# Designing a nanobody against a DUF2288 protein

The target is a DUF2288 domain-containing protein from Methylococcaceae, and the sequence shown may be one domain of it. Its binding site combines helices, strands and loops, with a hydrophobic patch bordered by charged residues.

Target sequence: MDYTELQNKLAVEADLIPWRELQRHFARGVLVAVAPGLDLVEVAARVAADDAGVLRGWMEAGRVVRATDEHARRWEAAGQTLRAVVVAPWVLAQEAGRH

Starting nanobody: QVQLVESGGGLVQPGGSLRLSCAASGFIFSTAMLSWVRQAPGEGFEWVSSILLGDLTADGDSAKGRFTTSRDDAKNTLYLQMSNLQPEDTGVYYCATAKPGSVGITYGSWGQGTQVTVSS

In silico complex, binder last:
């Protein structure tokens, strides 16, 4: 599967999920938070393609990180809806939609 | 040529600890996702854990809270620190190269495995 086909597939698979449905992934340590301003599908495609160079840059900048207790507290308090996509073993999630 | 060699298995009592190692060669270790997978006697393969980059780890249900996966890119070595081992943890432990995916993890090359036996 080429990279463009991978991106298209992941875009179709990404979905809006309330936080309560993602809590189990957070509890298992497999929930990865993607900062606003990044394209969730692009990040997912880089993870799936094992493109460590680009991914490492985002992680070092704090823009792609394992979800923290602070993320979980904020999302729980807000009843947050997130856009999420599975790239096993991880689940990548980004705060949905403000604006 | 990709080579993965596991070591550190052995016989331990319930509650004991072991540290498994996987020495790797023949690929760029620092950029690869690596996984631990185990097989109990008469059972299928069970995903234990994966690690991508230095510290993005994911653990299977059997590993959570008891096992820690780490890597040393300078030594091209993957580790599994196991604690509070129980008889159910008995099996052959393999390291493997892996790729993340929407349908599941895809495994590439495998080591020959190291036996872990937990019995009183």
């Amino acid at each position: 599967m080429d990279y463009t086909e991978l991106q298209n597939k992941l875009a179709v698979e990404a979905d809006l999920i309330p936080w309560r449905e993602l809590q189990r992934h957070f509890a298992r340590g497999v929930l990865v938070a993607v900062a606003p301003g990044l394209d969730l599908v692009e990040v997912a495609a880089r993870v799936a393609a094992d493109d460590a160079g680009v991914l490492r840059g985002w992680m070092e900048a704090g823009r792609v990180v394992r979800a923290t207790d602070e993320h979980a507290r904020r999302w729980e308090a807000a009843g947050q809806t997130l856009r999420a996509v599975v790239v096993a073993p991880w689940v990548l999630a980004q705060e949905a939609g403000r604006h | 040529q990709v080579q993965l060699v596991e070591s550190g298995g052995g016989l331990v009592q319930p509650g004991g600890s072991l540290r498994l190692s996987c020495a790797a060669s023949g690929f760029i270790f620092s950029t690869a996702m690596l996984s631990w997978v185990r097989q109990a006697p008469g059972e299928g393969f069970e995903w234990v854990s994966s690690i991508l980059l230095g510290d993005l780890t994911a653990d299977g249900d059997s590993a959570k809270g008891r096992f820690t996966t780490s890597r040393d890119d300078a030594k091209n070595t993957l580790y599994l620190q196991m604690s509070n081992l129980q008889p159910e943890d008995t099996g052959v432990y393999y390291c493997a190269t892996a790729k993340p995916g929407s349908v599941g993890i895809t495994y590439g090359s495998w080591g020959q495995g190291t036996q872990v036996t937990v019995s009183s």

Numbering runs sequentially along each chain, not by an antibody scheme. All structures and effects come from computation rather than experiment.

In the starting model, the binder's CDR1 and CDR2 loops lie against the target's helical A52, L55 and R56. All three CDRs converge on target P89 and W90, while the framework reaches target R28. Each design below is made from the running best and compared with it.

## CDR2 and the patch around P89 and W90

T57→D + K99→D is predicted to weaken binding greatly. The binder's T57 in CDR2 makes backbone and side-chain hydrogen bonds to target R66, while K99 in CDR3 only grazes target D50. The variant has no reliable docked structure, so the cause is uncertain, although aspartate at 99 might repel D50.

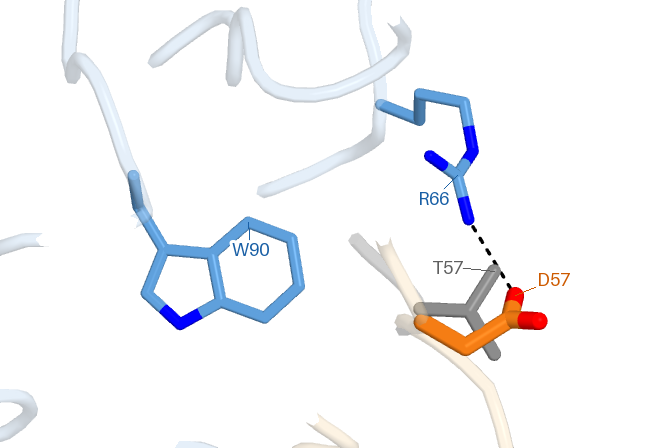
T57→D near target R66 and W90, with the old side chain gray, the new one orange and target residues blue. Throughout, dashed lines are the polar contacts of just the one model drawn; some don't hold up in repeat predictions, and the text doesn't count them.

M33→A + I105→F is strongly disfavored by the calculation. M33 in CDR1 rests on target P89 and W90, and I105 in CDR3 on target A88 and P89. No dependable pose emerges. Alanine may leave a gap, or phenylalanine may crowd the patch.

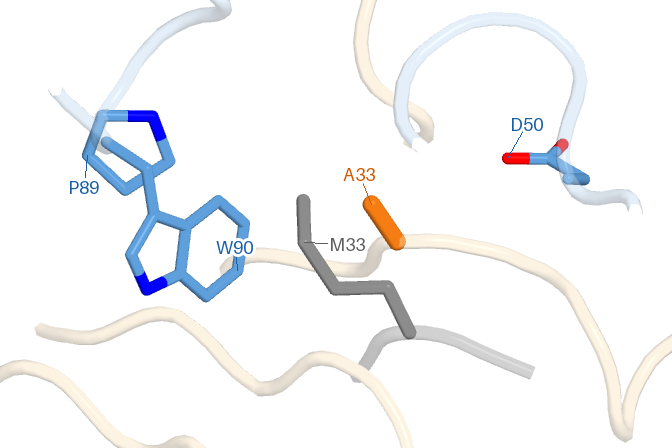
M33→A with target D50, P89 and W90.

With T106→S, predicted affinity falls. Neither residue at this CDR3 position touches the target consistently. Elsewhere, a few contacts form while framework K64 releases target A27 and R28, suggesting an indirect effect on how the binder sits.

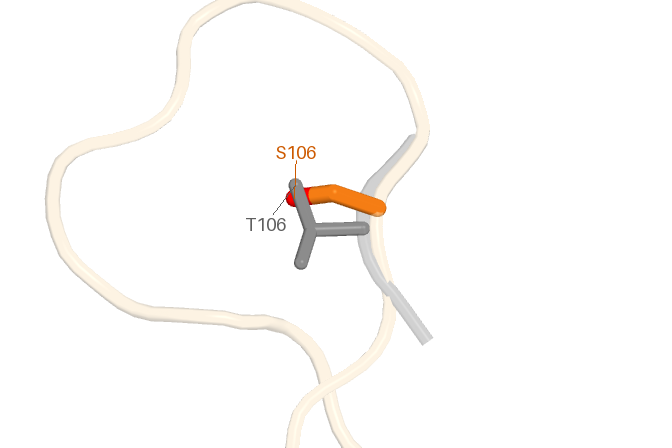
T106→S, with no target residue near enough to draw.

D59→W is predicted to diminish binding. Both side chains at this CDR2 position merely brush target R28, so the large ring gains no real packing. The binder's D55 also loses its backbone hydrogen bond to target R66.

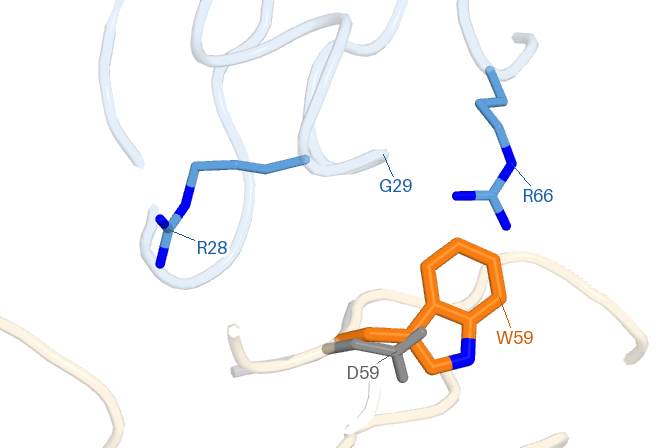
D59→W beside target R28, G29 and R66.

I105→G is predicted to destabilize the complex severely. Isoleucine covers target A88 and P89, whereas glycine scarcely reaches A88. Other contacts shift in both directions, but the simplest inference is that this target loop needs hydrophobic cover.

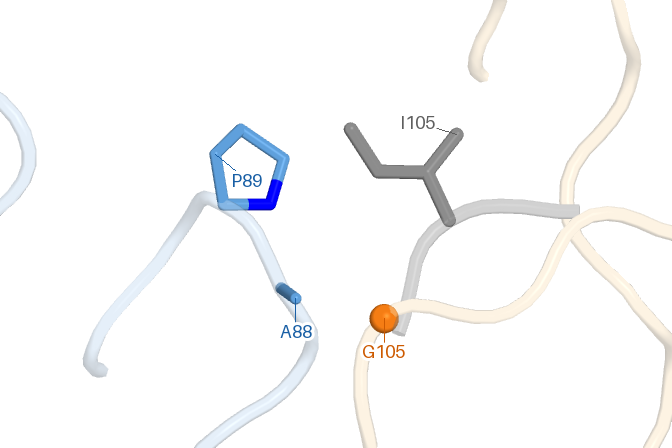
I105→G with target A88 and P89.

Predicted affinity falls sharply with L56→I. This CDR2 leucine nestles among target M59, R66 and W90, and its isomer yields no trustworthy pose. Isoleucine branches closer to the backbone, so shape probably matters here as well as hydrophobicity.

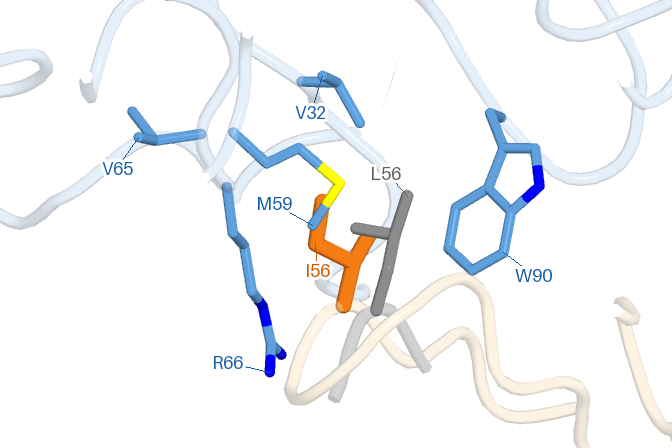
L56→I among target V32, M59, V65, R66 and W90.

## CDR3 and the pocket beside R66

A98→K + S102→G, both in CDR3, is predicted to weaken binding. The lysine reaches target A48 and D50, which alanine does not, but glycine gives up the serine's hydrogen bonds to target K9 and E13. That trade may be unfavorable, though neither substitution is tested alone.

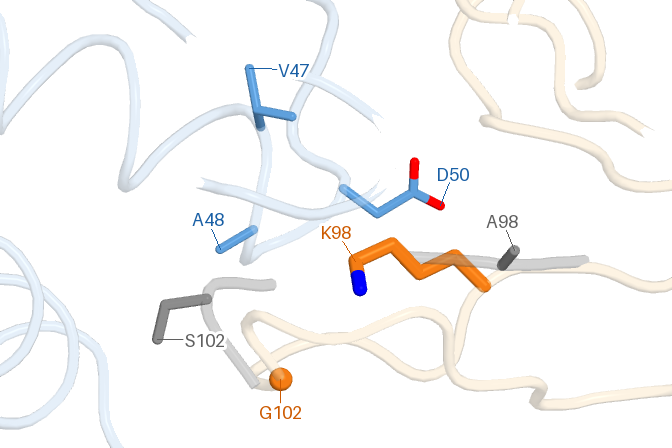
S102→G and A98→K near target V47, A48 and D50, with the old binder laid onto the new pose.

G104→S is heavily disfavored by the calculation. Both residues make only glancing contact with target A88, which does not explain so large an effect. Glycine may permit a CDR3 backbone shape that serine resists.

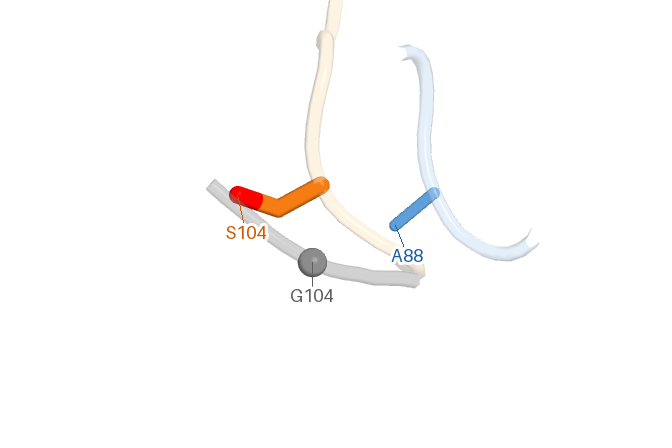
G104→S beside target A88.

L56→F is predicted to diminish binding. The ring keeps leucine's contacts with target M59, R66 and W90 and adds V32, so more contact need not mean a better fit. Together with the isoleucine result, this suggests a pocket matched to leucine's shape.

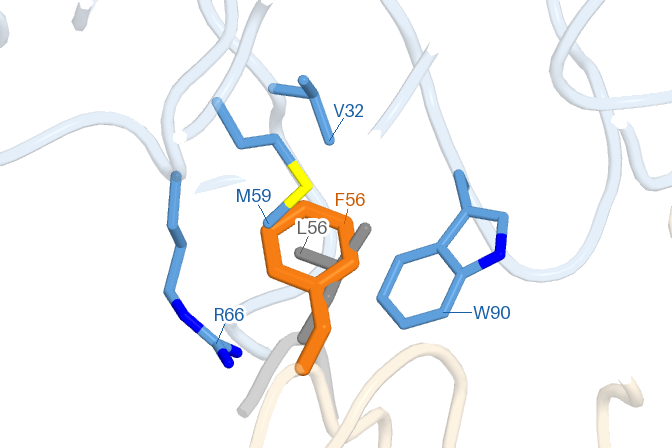
L56→F with target V32, M59, R66 and W90.

## CDR1 and the surface from D50 to R56

F29→R is predicted to boost binding greatly, and this design becomes the running best. The CDR1 phenylalanine has no consistent target contact, whereas the arginine's backbone hydrogen-bonds to target R56. The binder's A32 now settles against target D50 and A52, with a backbone hydrogen bond to D50.

The gain comes despite two positive charges lying close together, and despite the loss of T31's packing and the framework's polar contacts with target A27 and R28. A reseating of CDR1 is thus a likelier explanation than charge pairing.

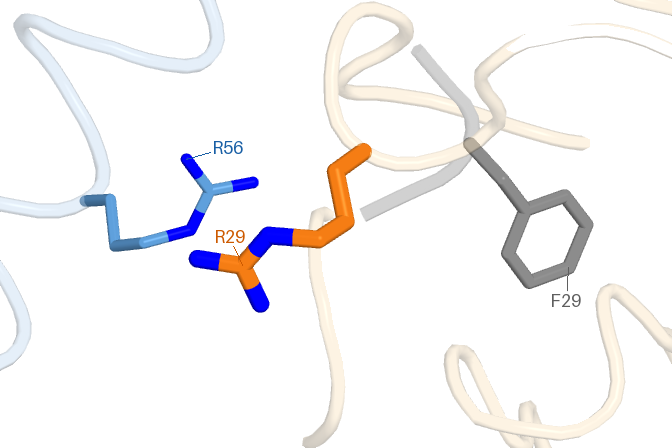
F29→R beside target R56, with the old binder laid onto the new pose.

R29→S + P100→L is predicted to weaken binding drastically. Serine keeps the backbone bond to target R56 and removes the like-charge pairing. In CDR3, however, proline's packing against target A49 gives way to faint leucine contacts with A48 and A49. Losing the rigid proline is a plausible cause, but the serine may contribute.

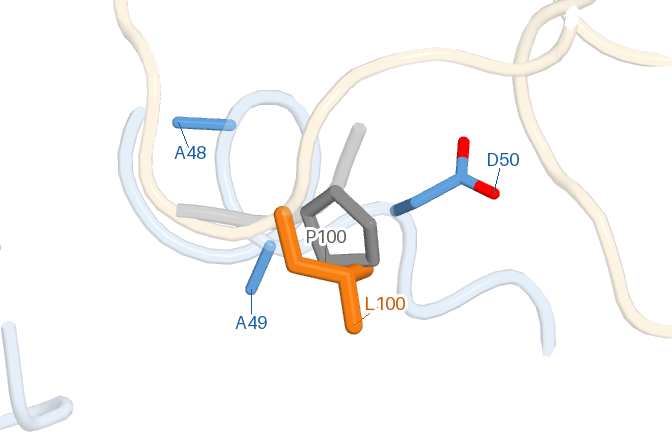
P100→L near target A48, A49 and D50.

Predicted affinity rises with T31→Y + I105→L, and both substitutions join R29 in the running best. Tyrosine, like threonine, only skims target D50 and A52. Leucine keeps hydrophobic contact with target A88 but lets go of P89. These contacts do not explain the gain, and neither substitution can be credited alone.

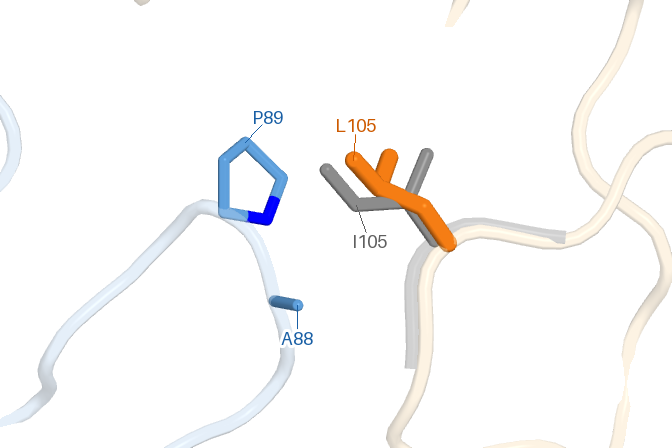
I105→L with target A88 and P89.

## Loop contacts around A48 and W90

A58→T + G101→S is predicted to destabilize the complex markedly. In CDR2, threonine retains alanine's packing on target P89 and W90, touches V30 and hydrogen-bonds to the R28 backbone. Yet neighboring T57 loses its side-chain bond to target R66. In CDR3, the backbone bond at 101 switches from target A48 to A88, so either loop may be displaced.

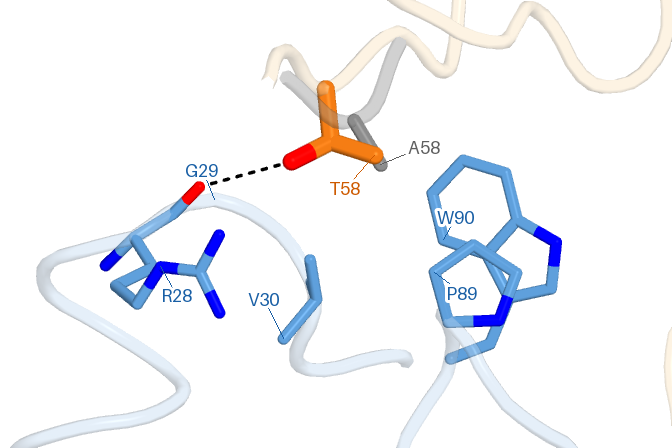
A58→T among target R28, G29, V30, P89 and W90.

S30→R + G101→F leaves predicted affinity about the same, and the running best stands. Position 30 remains marginal to target D50 and A52. Phenylalanine preserves the backbone bond to target A48 and adds packing on Y3 and A49. There is apparently room for a ring at 101, though the pair brings no net benefit.

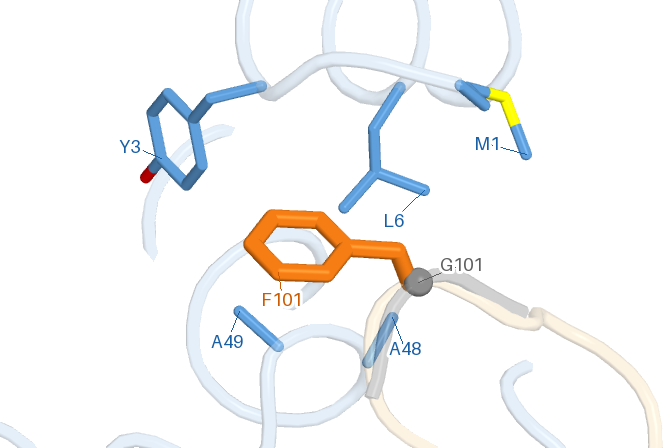
G101→F with target M1, Y3, L6, A48 and A49.

M33→L + L52→A is disfavored by the calculation. Leucine reproduces methionine's contacts with target D50, P89 and W90, and the new alanine still touches W90. However, the binder's L56 leaves target M59, and T57 loses both bonds to target R66. The original side chains may help hold CDR2 in place.

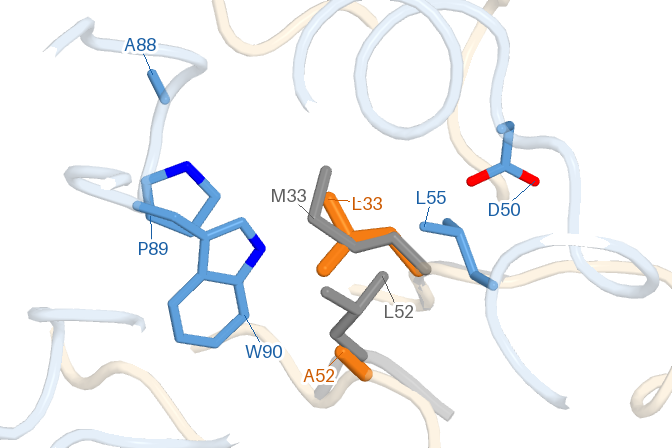
M33→L and L52→A near target D50, L55, A88, P89 and W90.

Y31→F has essentially no effect on predicted binding, so tyrosine stays. Either ring lies at the fringe of target D50 and A52, and the hydroxyl appears dispensable.

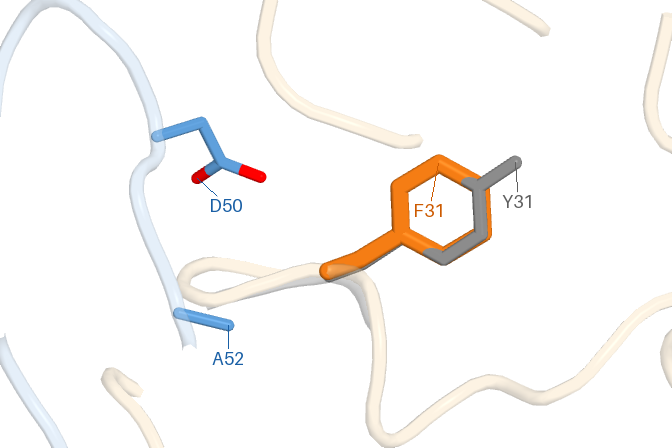
Y31→F beside target D50 and A52.

S102→A + V103→T is predicted to diminish binding. By now S102 makes only faint contacts, as does its replacement. V103, in contrast, packs against target K9 and L10 and shares a backbone hydrogen bond with A88. The similarly sized but polar threonine keeps none of this, and G101 and L105 also lose their contacts. Valine is probably the greater loss, though it is not changed alone.

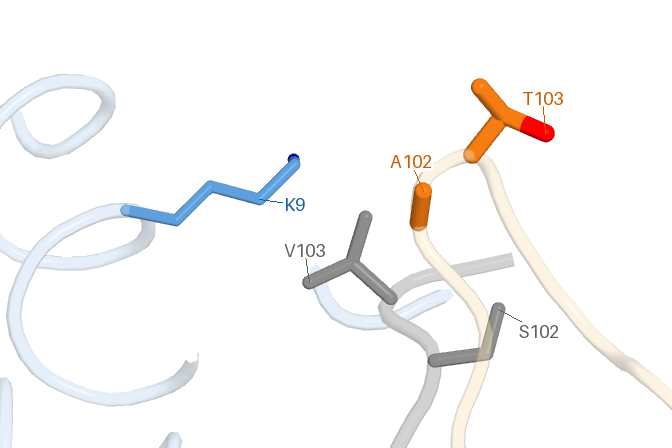
V103→T and S102→A near target K9, with the old binder laid onto the new pose.

With G101→N, predicted affinity falls. As with serine, the backbone bond moves from target A48 to A88. P100 shifts off target A49 onto V47 and A48, and V103 leaves target K9 and L10. Since the phenylalanine design keeps the A48 bond and holds steady, loop placement seems to matter more than size.

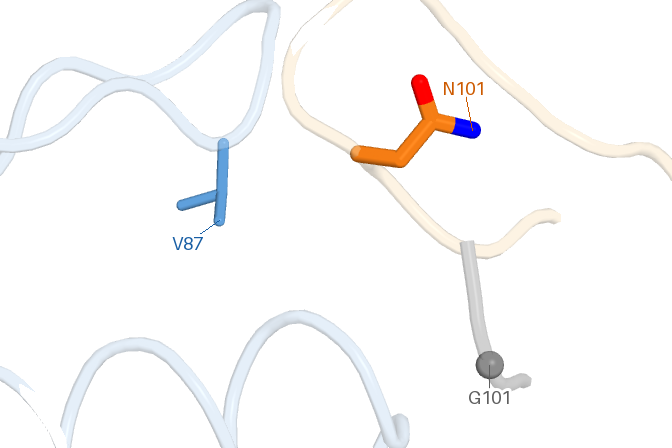
G101→N near target V87, with the old binder laid onto the new pose.

L52→P is strongly disfavored by the calculation. Leucine lies against target W90, and the proline variant cannot be placed with confidence. Proline offers less hydrophobic reach and lacks a backbone NH, which may distort CDR2.

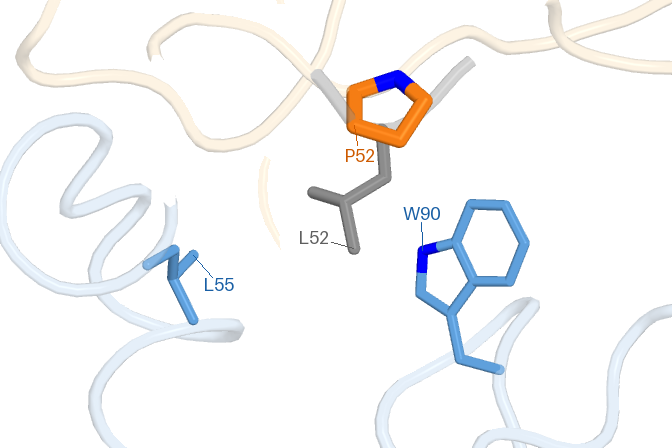
L52→P near target L55 and W90, with the variant laid onto the earlier design's pose.

## The whole interface

The best design overall carries F29→R + T31→Y + I105→L. It is predicted to bind far more strongly than the starting nanobody, and its interface is modelled with confidence.

Final sequence: QVQLVESGGGLVQPGGSLRLSCAASGFIRSYAMLSWVRQAPGEGFEWVSSILLGDLTADGDSAKGRFTTSRDDAKNTLYLQMSNLQPEDTGVYYCATAKPGSVGLTYGSWGQGTQVTVSS

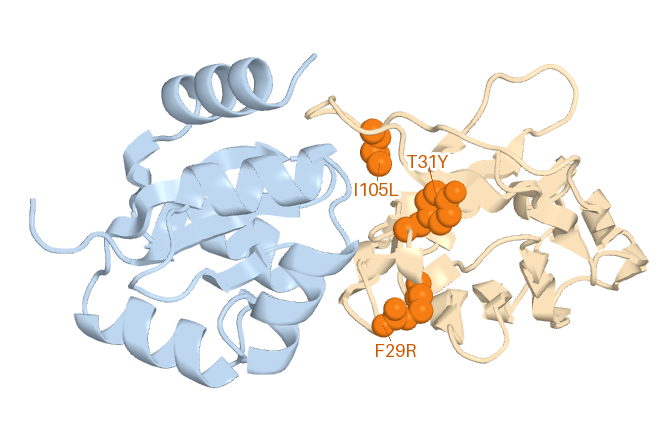
The final complex, with the target pale blue, the binder pale orange and side chains that differ from the start as orange spheres.

The predictions favor hydrophobic cover for target P89 and W90, supplied by the binder's M33, W47, L52, L56 and A58. Leucine is the preferred shape at 56, and L53 extends the cover along the target helix from A52 to M59. Around this center, the binder's T57 hydrogen-bonds to target R66, while its D59 and D61 engage target R28.

In CDR1, the calculation favors arginine at 29, with the loop's backbone bonding to target R56 and D50. Tyrosine and phenylalanine serve equally at 31. In CDR3, it favors proline at 100, a backbone bond from 101 to target A48, valine at 103 against target K9 and L10, glycine at 104, and an aliphatic side chain at 105 over target A88.

The predictions argue against isoleucine or phenylalanine at 56, proline at 52, tryptophan at 59, asparagine at 101, serine at 104 or 106, and glycine at 105. Added contacts are no guarantee of improvement: this target appears to favor well-fitted nonpolar side chains on loops that keep their backbone hydrogen bonds in place.